The target is the copper chaperone PCu(A)C from Methylotenera.

Target sequence: MRLFTIIVLALLYSTSFNTFAQANQAAKTHTVVIQDAWARATHPGQKVGAVYMTLTSPQDTTLVKIESDVTESVEIHSMSMQNGVMKMRMLNKLPLTADKPYKLAPGGYHLMLFDLKKPLLVGEQLNLILHFTDKHNVDSQQKIKVPVKSGENVNQDSGHEHHH

Starting minibinder: MTKEEFYQILVPYLKKLIKKLKKEGVVLKKLSKVDKKMVEFILKQMKKIEENPEYKKLSKREKDMILIMFLDAVDILYQKLKKEVEEEEAQ

A model of the two together, with the target as the first chain:
């Protein structure tokens, strides 16, 4: 009985070594592609903001935290319609499936900026640090600069847009 | 969010967008339709909020989220109407 247990554990350890090495190597070679990032300019008296972007990861990963220079409170939210009522729900994390684009856009997920320290003005930039964790608990982060734009100047229909 | 809070933010934004459509050469009759559809959409969404007995129980944060949703909806409607006018002019 004990001899069989030792052999089975050794086989499980060998399998774990191969999986661990493979996970570390994959995490070193791929970054999340972040496209079309912009922050909504605020109106007078507005203390809440939003950031929009498209995230495409070359491998399965999870967006677990966002930090910003414009607020201490950045949250991922989703919008749904339940029984004719619009509901917003905070997400603690956003799983990203490999090679699938995730639009953080109107009618979908949002990056919400609560309790803004100052107004967001067209022509300014804000900074984000996006934190990712893969299924093997390997952490990574990406720093981006996000331009502030007025929403009517952003083409949200990608089917007809030819510019970057 | 109260009706007055929406008007304080949304009405000046709508006026800005209408003025921008006029500057881009949108035909006056079509601009009037844009104004009417945009206003009707906003009023319909406000009525849904006012009829929701749970709206008064929403936190400041949740009401702030509703403001962002309305601003997004207005932008989407503006882009849709602009695209429809551009497609009609191309024919």
């Amino acid at each position: 009985m004990r001899l069989f247990t030792i052999i089975v554990l050794a086989l499980l350890y060998s399998t774990s070594f191969n999986t661990f090495a493979q996970a570390n190597q994959a995490a070193k070679t791929h970054t999340v592609v972040i496209q079309d990032a912009w922050a909504r300019a605020t109106h007078p008296g507005q203390k809440v903001g939003a950031v929009y972007m498209t995230l495409t990861s070359p491998q399965d990963t999870t967006l677990v935290k966002i930090e910003s220079d414009v607020t201490e409170s950045v949250e991922i939210h989703s919008m749904s319609m339940q029984n004719g009522v619009m509901k917003m729900r905070m997400l603690n994390k956003l799983p990203l499936t490999a090679d699938k684009p995730y639009k953080l856009a109107p009618g979908g997920y949002h990056l919400m900026l609560f309790d803004l320290k100052k107004p967001l003005l067209v022509g300014e930039q804000l900074n984000l640090i996006l934190h990712f964790t893969d299924k093997h608990n390997v952490d990574s982060q990406q720093k981006i600069k996000v331009p502030v734009k007025s929403g009517e100047n952003v083409n949200q229909d990608s089917g007809h847009e030819h510019h970057h | 969010m109260t009706k007055e809070e929406f008007y304080q933010i949304l009405v000046p934004y709508l006026k800005k967008l209408i003025k921008k459509l006029k500057k881009e050469g949108v035909v006056l009759k079509k601009l009037s339709k844009v104004d009417k559809k945009m206003v009707e959409f906003i009023l319909k969404q406000m009525k849904k909020i006012e009829e929701n007995p749970e709206y008064k129980k929403l936190s400041k944060r949740e009401k702030d989220m509703i403001l962002i949703m309305f601003l997004d909806a207005v932008d989407i409607l503006y882009q849709k109407l602009k695209k429809e006018v551009e497609e009609e002019e191309a024919q």

Structures and outcomes here are computed rather than measured, with every effect judged by scoring a predicted interface.

The first design, I9L + I68Y, ranks far worse than the starting binder, which remains the incumbent. Originally, the binder's I9 rests against target H43, while I68, on helix 4, nestles among target V48, G49, A50 and M112. The variant cannot be placed reliably. Tyrosine may be too large for that nonpolar patch, but the two edits are not tested separately.

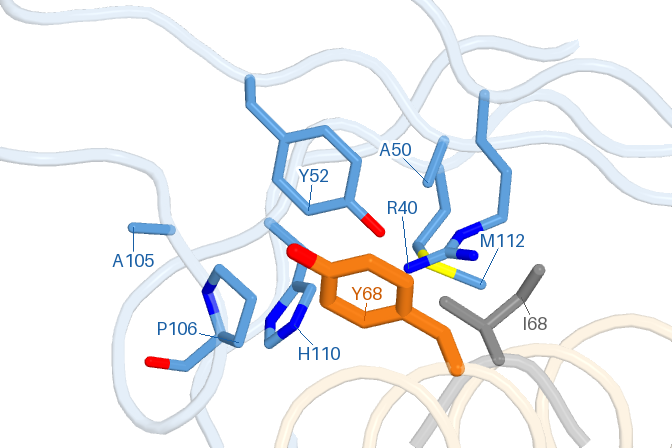
I68Y, overlaid on the earlier pose near target R40, A50, Y52, P106, H110 and M112, with the old side chain gray, the new one orange and target residues blue. Throughout, dashed lines are the polar contacts of just the one model drawn; the text follows the consensus of the predictions, so the two can differ.

Y78F + Q79G is predicted to be tolerated, with no gain, so it is not carried forward. The binder trades Y78's contact with target E152, and Q79's hydrogen bond to that residue's backbone, for glancing contacts with target N153. Both original interactions appear dispensable here.

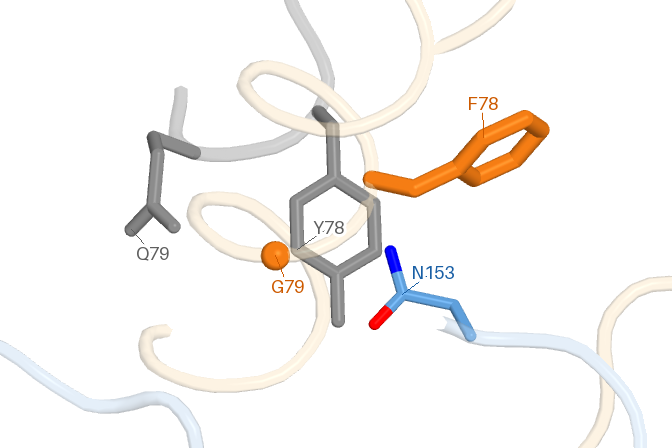
Y78F + Q79G beside target N153, with the old binder overlaid on the new pose.

For M65E, the predicted effect is negative. The binder's methionine lies against target H77, M88, M112 and F114. Glutamate adds a hydrogen bond to H77 but loses M112, and one polar bond probably cannot repay the cost of putting a charge in largely hydrophobic surroundings.

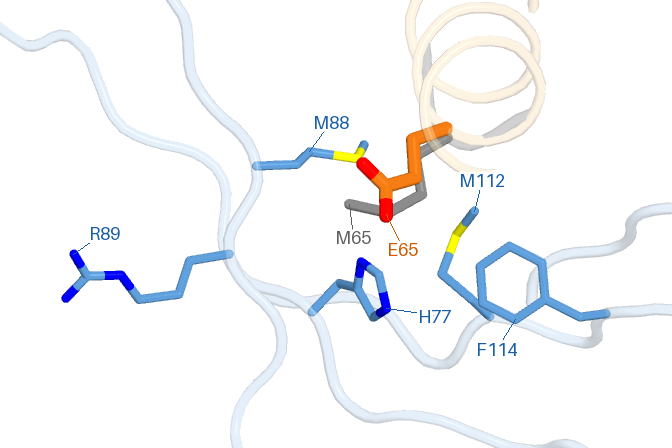
M65E among target H77, M88, R89, M112 and F114.

D64Y ranks level with the incumbent. Aspartate touches target V48 and F114, whereas tyrosine keeps only V48. Elsewhere, binder L58 and I66 meet target M88 as binder M69 leaves it, which suggests that packing is redistributed without being improved.

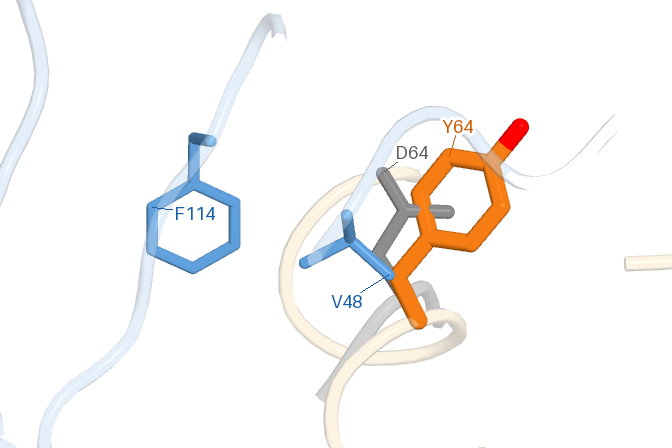
D64Y beside target V48 and F114.

The next design, E54N + L71Y, is neutral in silico. Binder position 54 makes no lasting target contact in either form. At 71, tyrosine preserves leucine's contacts with target R40 and H43 and adds a hydrogen bond to H43, without evident benefit.

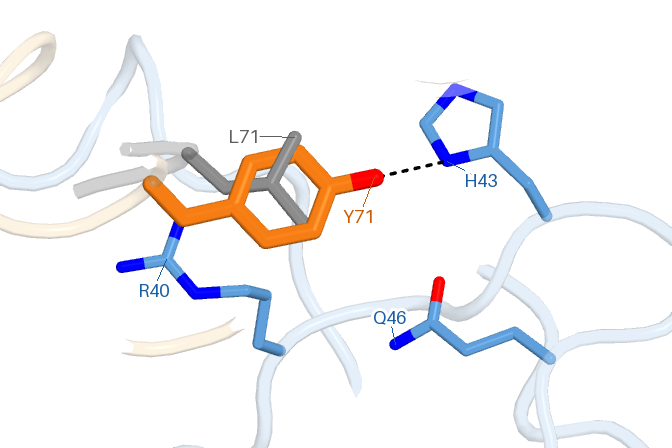
L71Y with target R40, H43 and Q46.

K20A + L67Y underperforms in silico. Alanine removes the binder's salt bridge from K20 to target E152, along with a hydrogen bond to target N153. Y67 stays against target Q46 and gains a hydrogen bond to it. Losing the charge pair is a plausible cause, although either edit could be responsible.

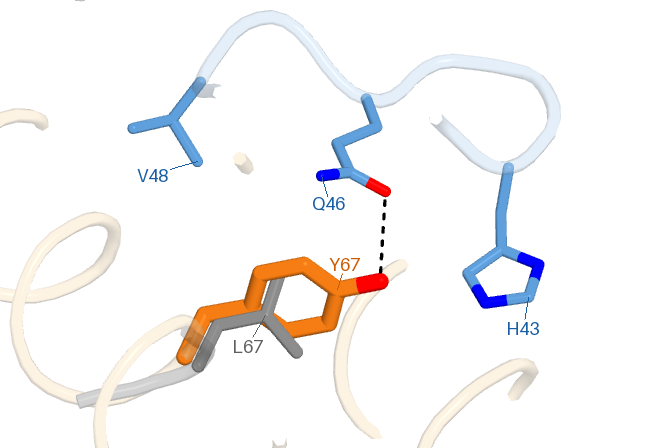
L67Y with target H43, Q46 and V48.

R61W + D72I is predicted to be severely damaging. In the incumbent, R61 pairs with target E75 and leans on target F114, while D72 forms a salt bridge with target R40 and a hydrogen bond with target Y52. The variant yields no trustworthy pose. Neither replacement can form a salt bridge, which may explain the drop, but their shares are unknown.

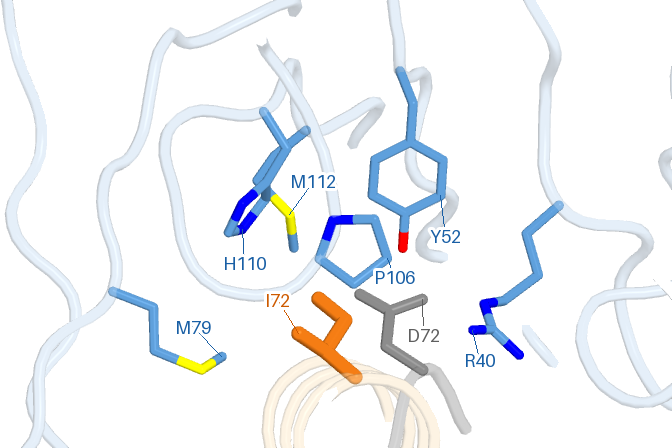
D72I among target R40, Y52, M79, P106, H110 and M112.

With L71E, the ranking is essentially unchanged. Glutamate still lies along target R40 and now hydrogen bonds to target H43. The binder shifts, gaining a bond from its K60 to the backbone of target G45 but losing the salt bridge from its R61 to target E75. Such exchanges may cancel out.

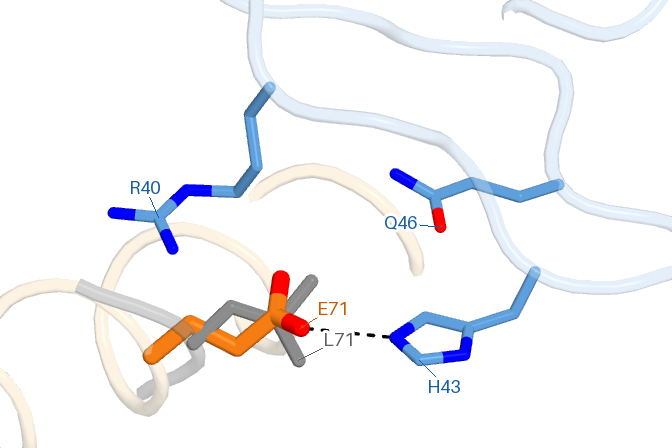
L71E with target R40, H43 and Q46.

L71Q has a neutral predicted effect. Glutamine retains contact with target R40 and hydrogen bonds to target Q46 as the pose moves. Binder position 71 thus seems to accept aliphatic, aromatic, acidic and amide side chains, all of which reach R40.

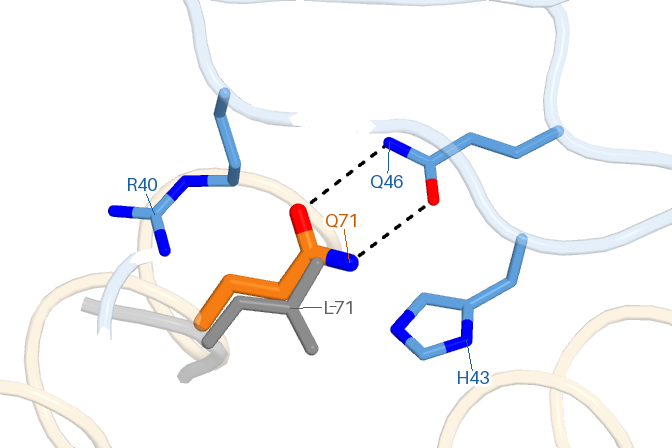
L71Q with target R40, H43 and Q46.

K20Y + D64I is far inferior by the score. It removes the lysine that pairs with target E152 and puts a branched side chain where aspartate met target V48 and F114. No dependable pose emerges to explain the result. Both designs that replace binder K20 rank worse, which casts suspicion on its loss, but neither isolates it.

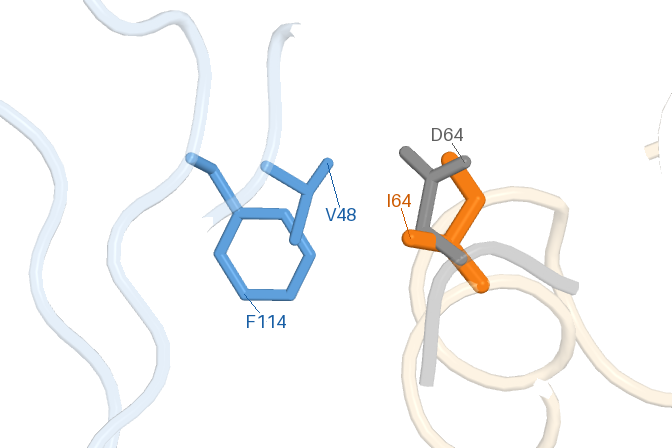
D64I beside target V48 and F114.

Y13L is predicted to be tolerated. Leucine keeps tyrosine's contact with target H43 but cannot hydrogen bond to target E152. The binder repositions, bringing its F41 against target M86, so the lost bond appears either minor or compensated.

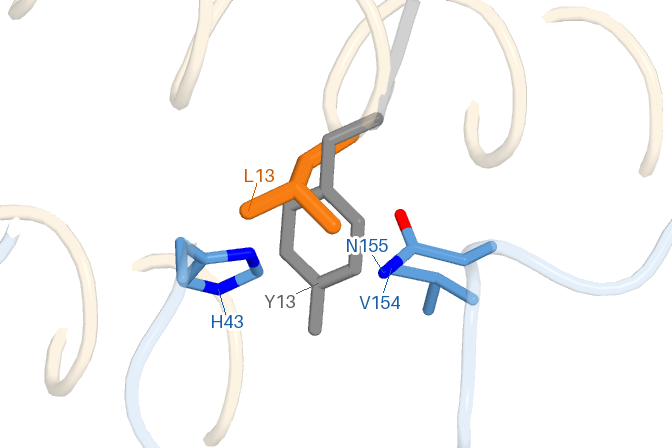
Y13L near target H43, V154 and N155, with the old binder overlaid on the new pose.

M65E + D72E ranks about even with the incumbent, which is still the starting binder. E65 again lacks contact with target M112. The longer E72 gives up the salt bridge to target R40, keeps its hydrogen bond to target Y52, and adds others to target H110 and the G107 backbone. Since M65E alone ranks worse, D72E appears to compensate, perhaps through these new bonds.

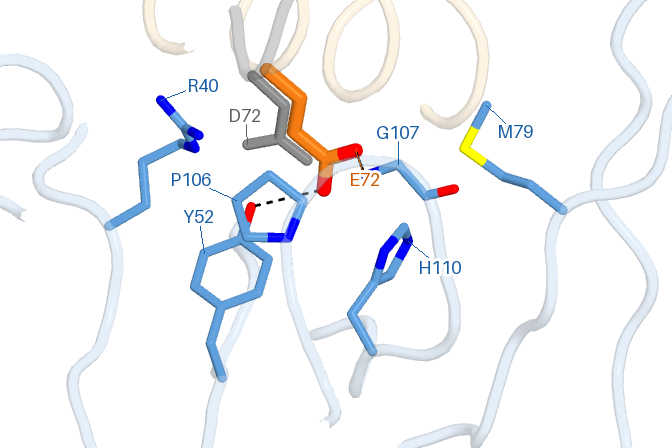
D72E among target R40, Y52, M79, P106, G107 and H110.

D35Y outperforms the incumbent in silico by a wide margin and replaces it. The aspartate, on binder helix 2, has no stable target partner, whereas tyrosine lies against target G151 and E152. The pose shifts: binder S32 hydrogen bonds to target E152, and binder E4 and V39 reach target K87 and H43, respectively. Glycine leaves its backbone accessible to a flat ring, so tyrosine may anchor helix 2 on this loop.

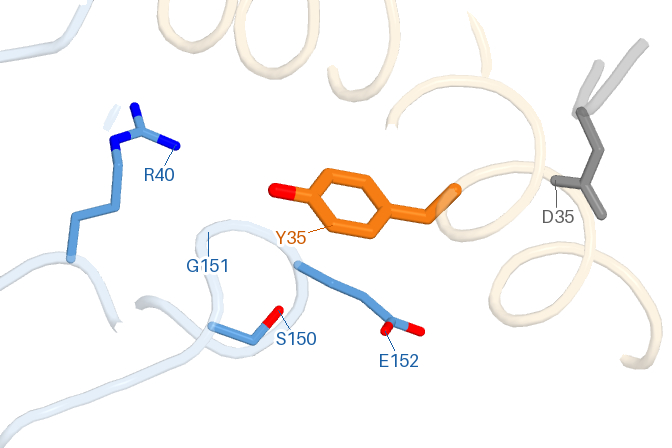
D35Y near target R40, S150, G151 and E152, with the old binder overlaid on the new pose.

Added to D35Y, V27T + I76V is predicted to be advantageous, and both edits join the incumbent. Binder position 27, in a loop, has no steady partner on the target before or after. V76 touches target P106 just as isoleucine did, and binder V39 loses target H43. These contacts do not explain the gain, and neither edit can be credited alone.

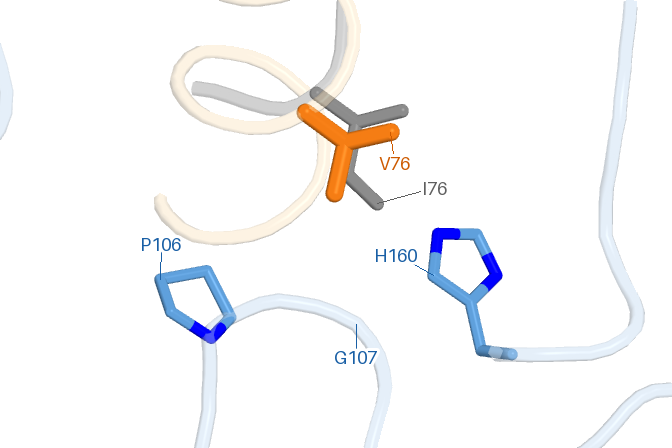
I76V with target P106, G107 and H160.

The reversion Y35D ranks far worse, so tyrosine stays. Aspartate loses touch with target G151 and E152, and the bond from binder S32 to E152 disappears. The pose shifts, and binder I9, Y13 and K16 resume contacts seen at the start. This supports the inference that Y35 holds the newer arrangement in place.

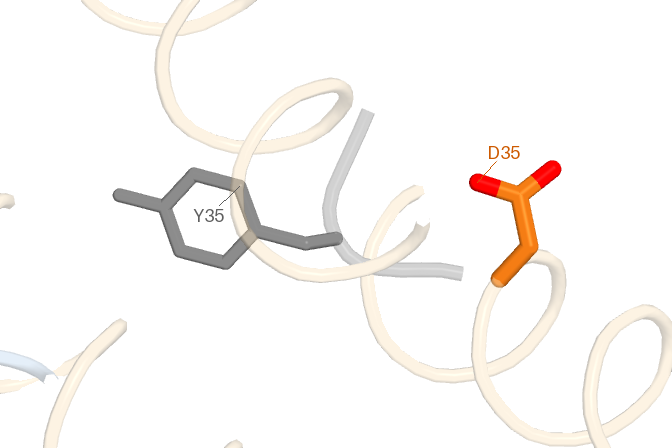
Y35D, with the old binder overlaid on the new pose and no target residue near enough to draw.

L71E, now made on the updated incumbent, is neutral by the score and is not kept. Glutamate forms a salt bridge with target R40 and hydrogen bonds with target H43 and Q46. Meanwhile, binder M69 and D72 lose packing against target M86 and Y52, respectively, possibly offsetting the polar gains.

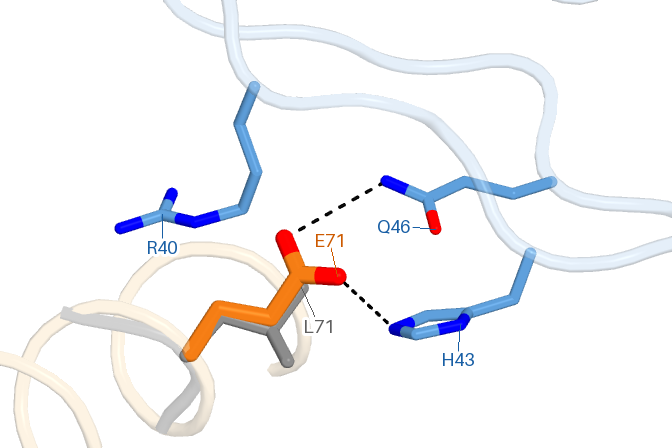
L71E beside target R40, H43 and Q46.

Q79Y leaves the ranking about where it was, and the incumbent stands. The binder's glutamine already hydrogen bonds to the backbone of target G151 and V154 and touches target Q156. Tyrosine keeps all this and adds a backbone bond to target E152, apparently to little effect.

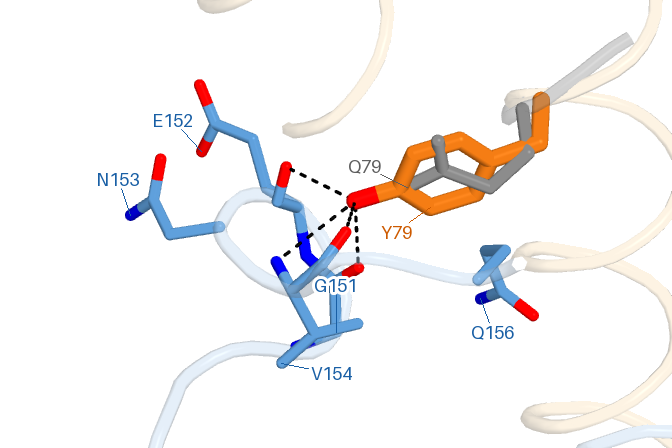
Q79Y with target G151, E152, N153, V154 and Q156.

The best design overall is V27T + D35Y + I76V, which ranks far better than the start and has a confidently predicted interface.

Final sequence: MTKEEFYQILVPYLKKLIKKLKKEGVTLKKLSKVYKKMVEFILKQMKKIEENPEYKKLSKREKDMILIMFLDAVDVLYQKLKKEVEEEEAQ

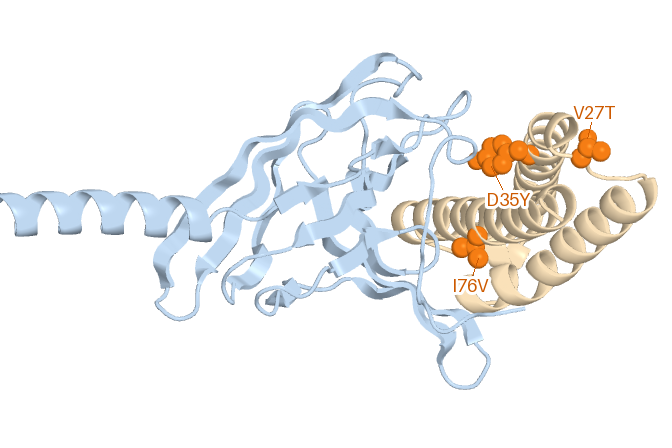
The final complex, with the target pale blue, the binder pale orange and the side chains changed by V27T + D35Y + I76V as orange spheres.

The predictions favor a binder whose helix 4 presents nonpolar side chains to the target's methionine-rich strands: M65 against target H77, M88 and F114, I68 against target V48, A50 and M112, and M69 against target M79, M86 and M88. Complementary charges flank this core, with binder K60 and R61 pairing with target D115 and E75, and binder D72 and D75 with target R40. The clearest preference is for tyrosine at binder position 35, against target G151 and E152, while binder T27 and V76 are favored as a pair.

Binder positions 13, 71, 78 and 79 accept the replacements tried, and extra hydrogen bonds at 71 or 79 bring no predicted advantage. The predictions argue against aspartate at 35 and against glutamate at 65 on its own. Less certainly, because the evidence comes from paired edits, they also discourage a bulky ring at 68, hydrophobic replacements for the charges at 61 and 72, and removal of K20 from the starting binder.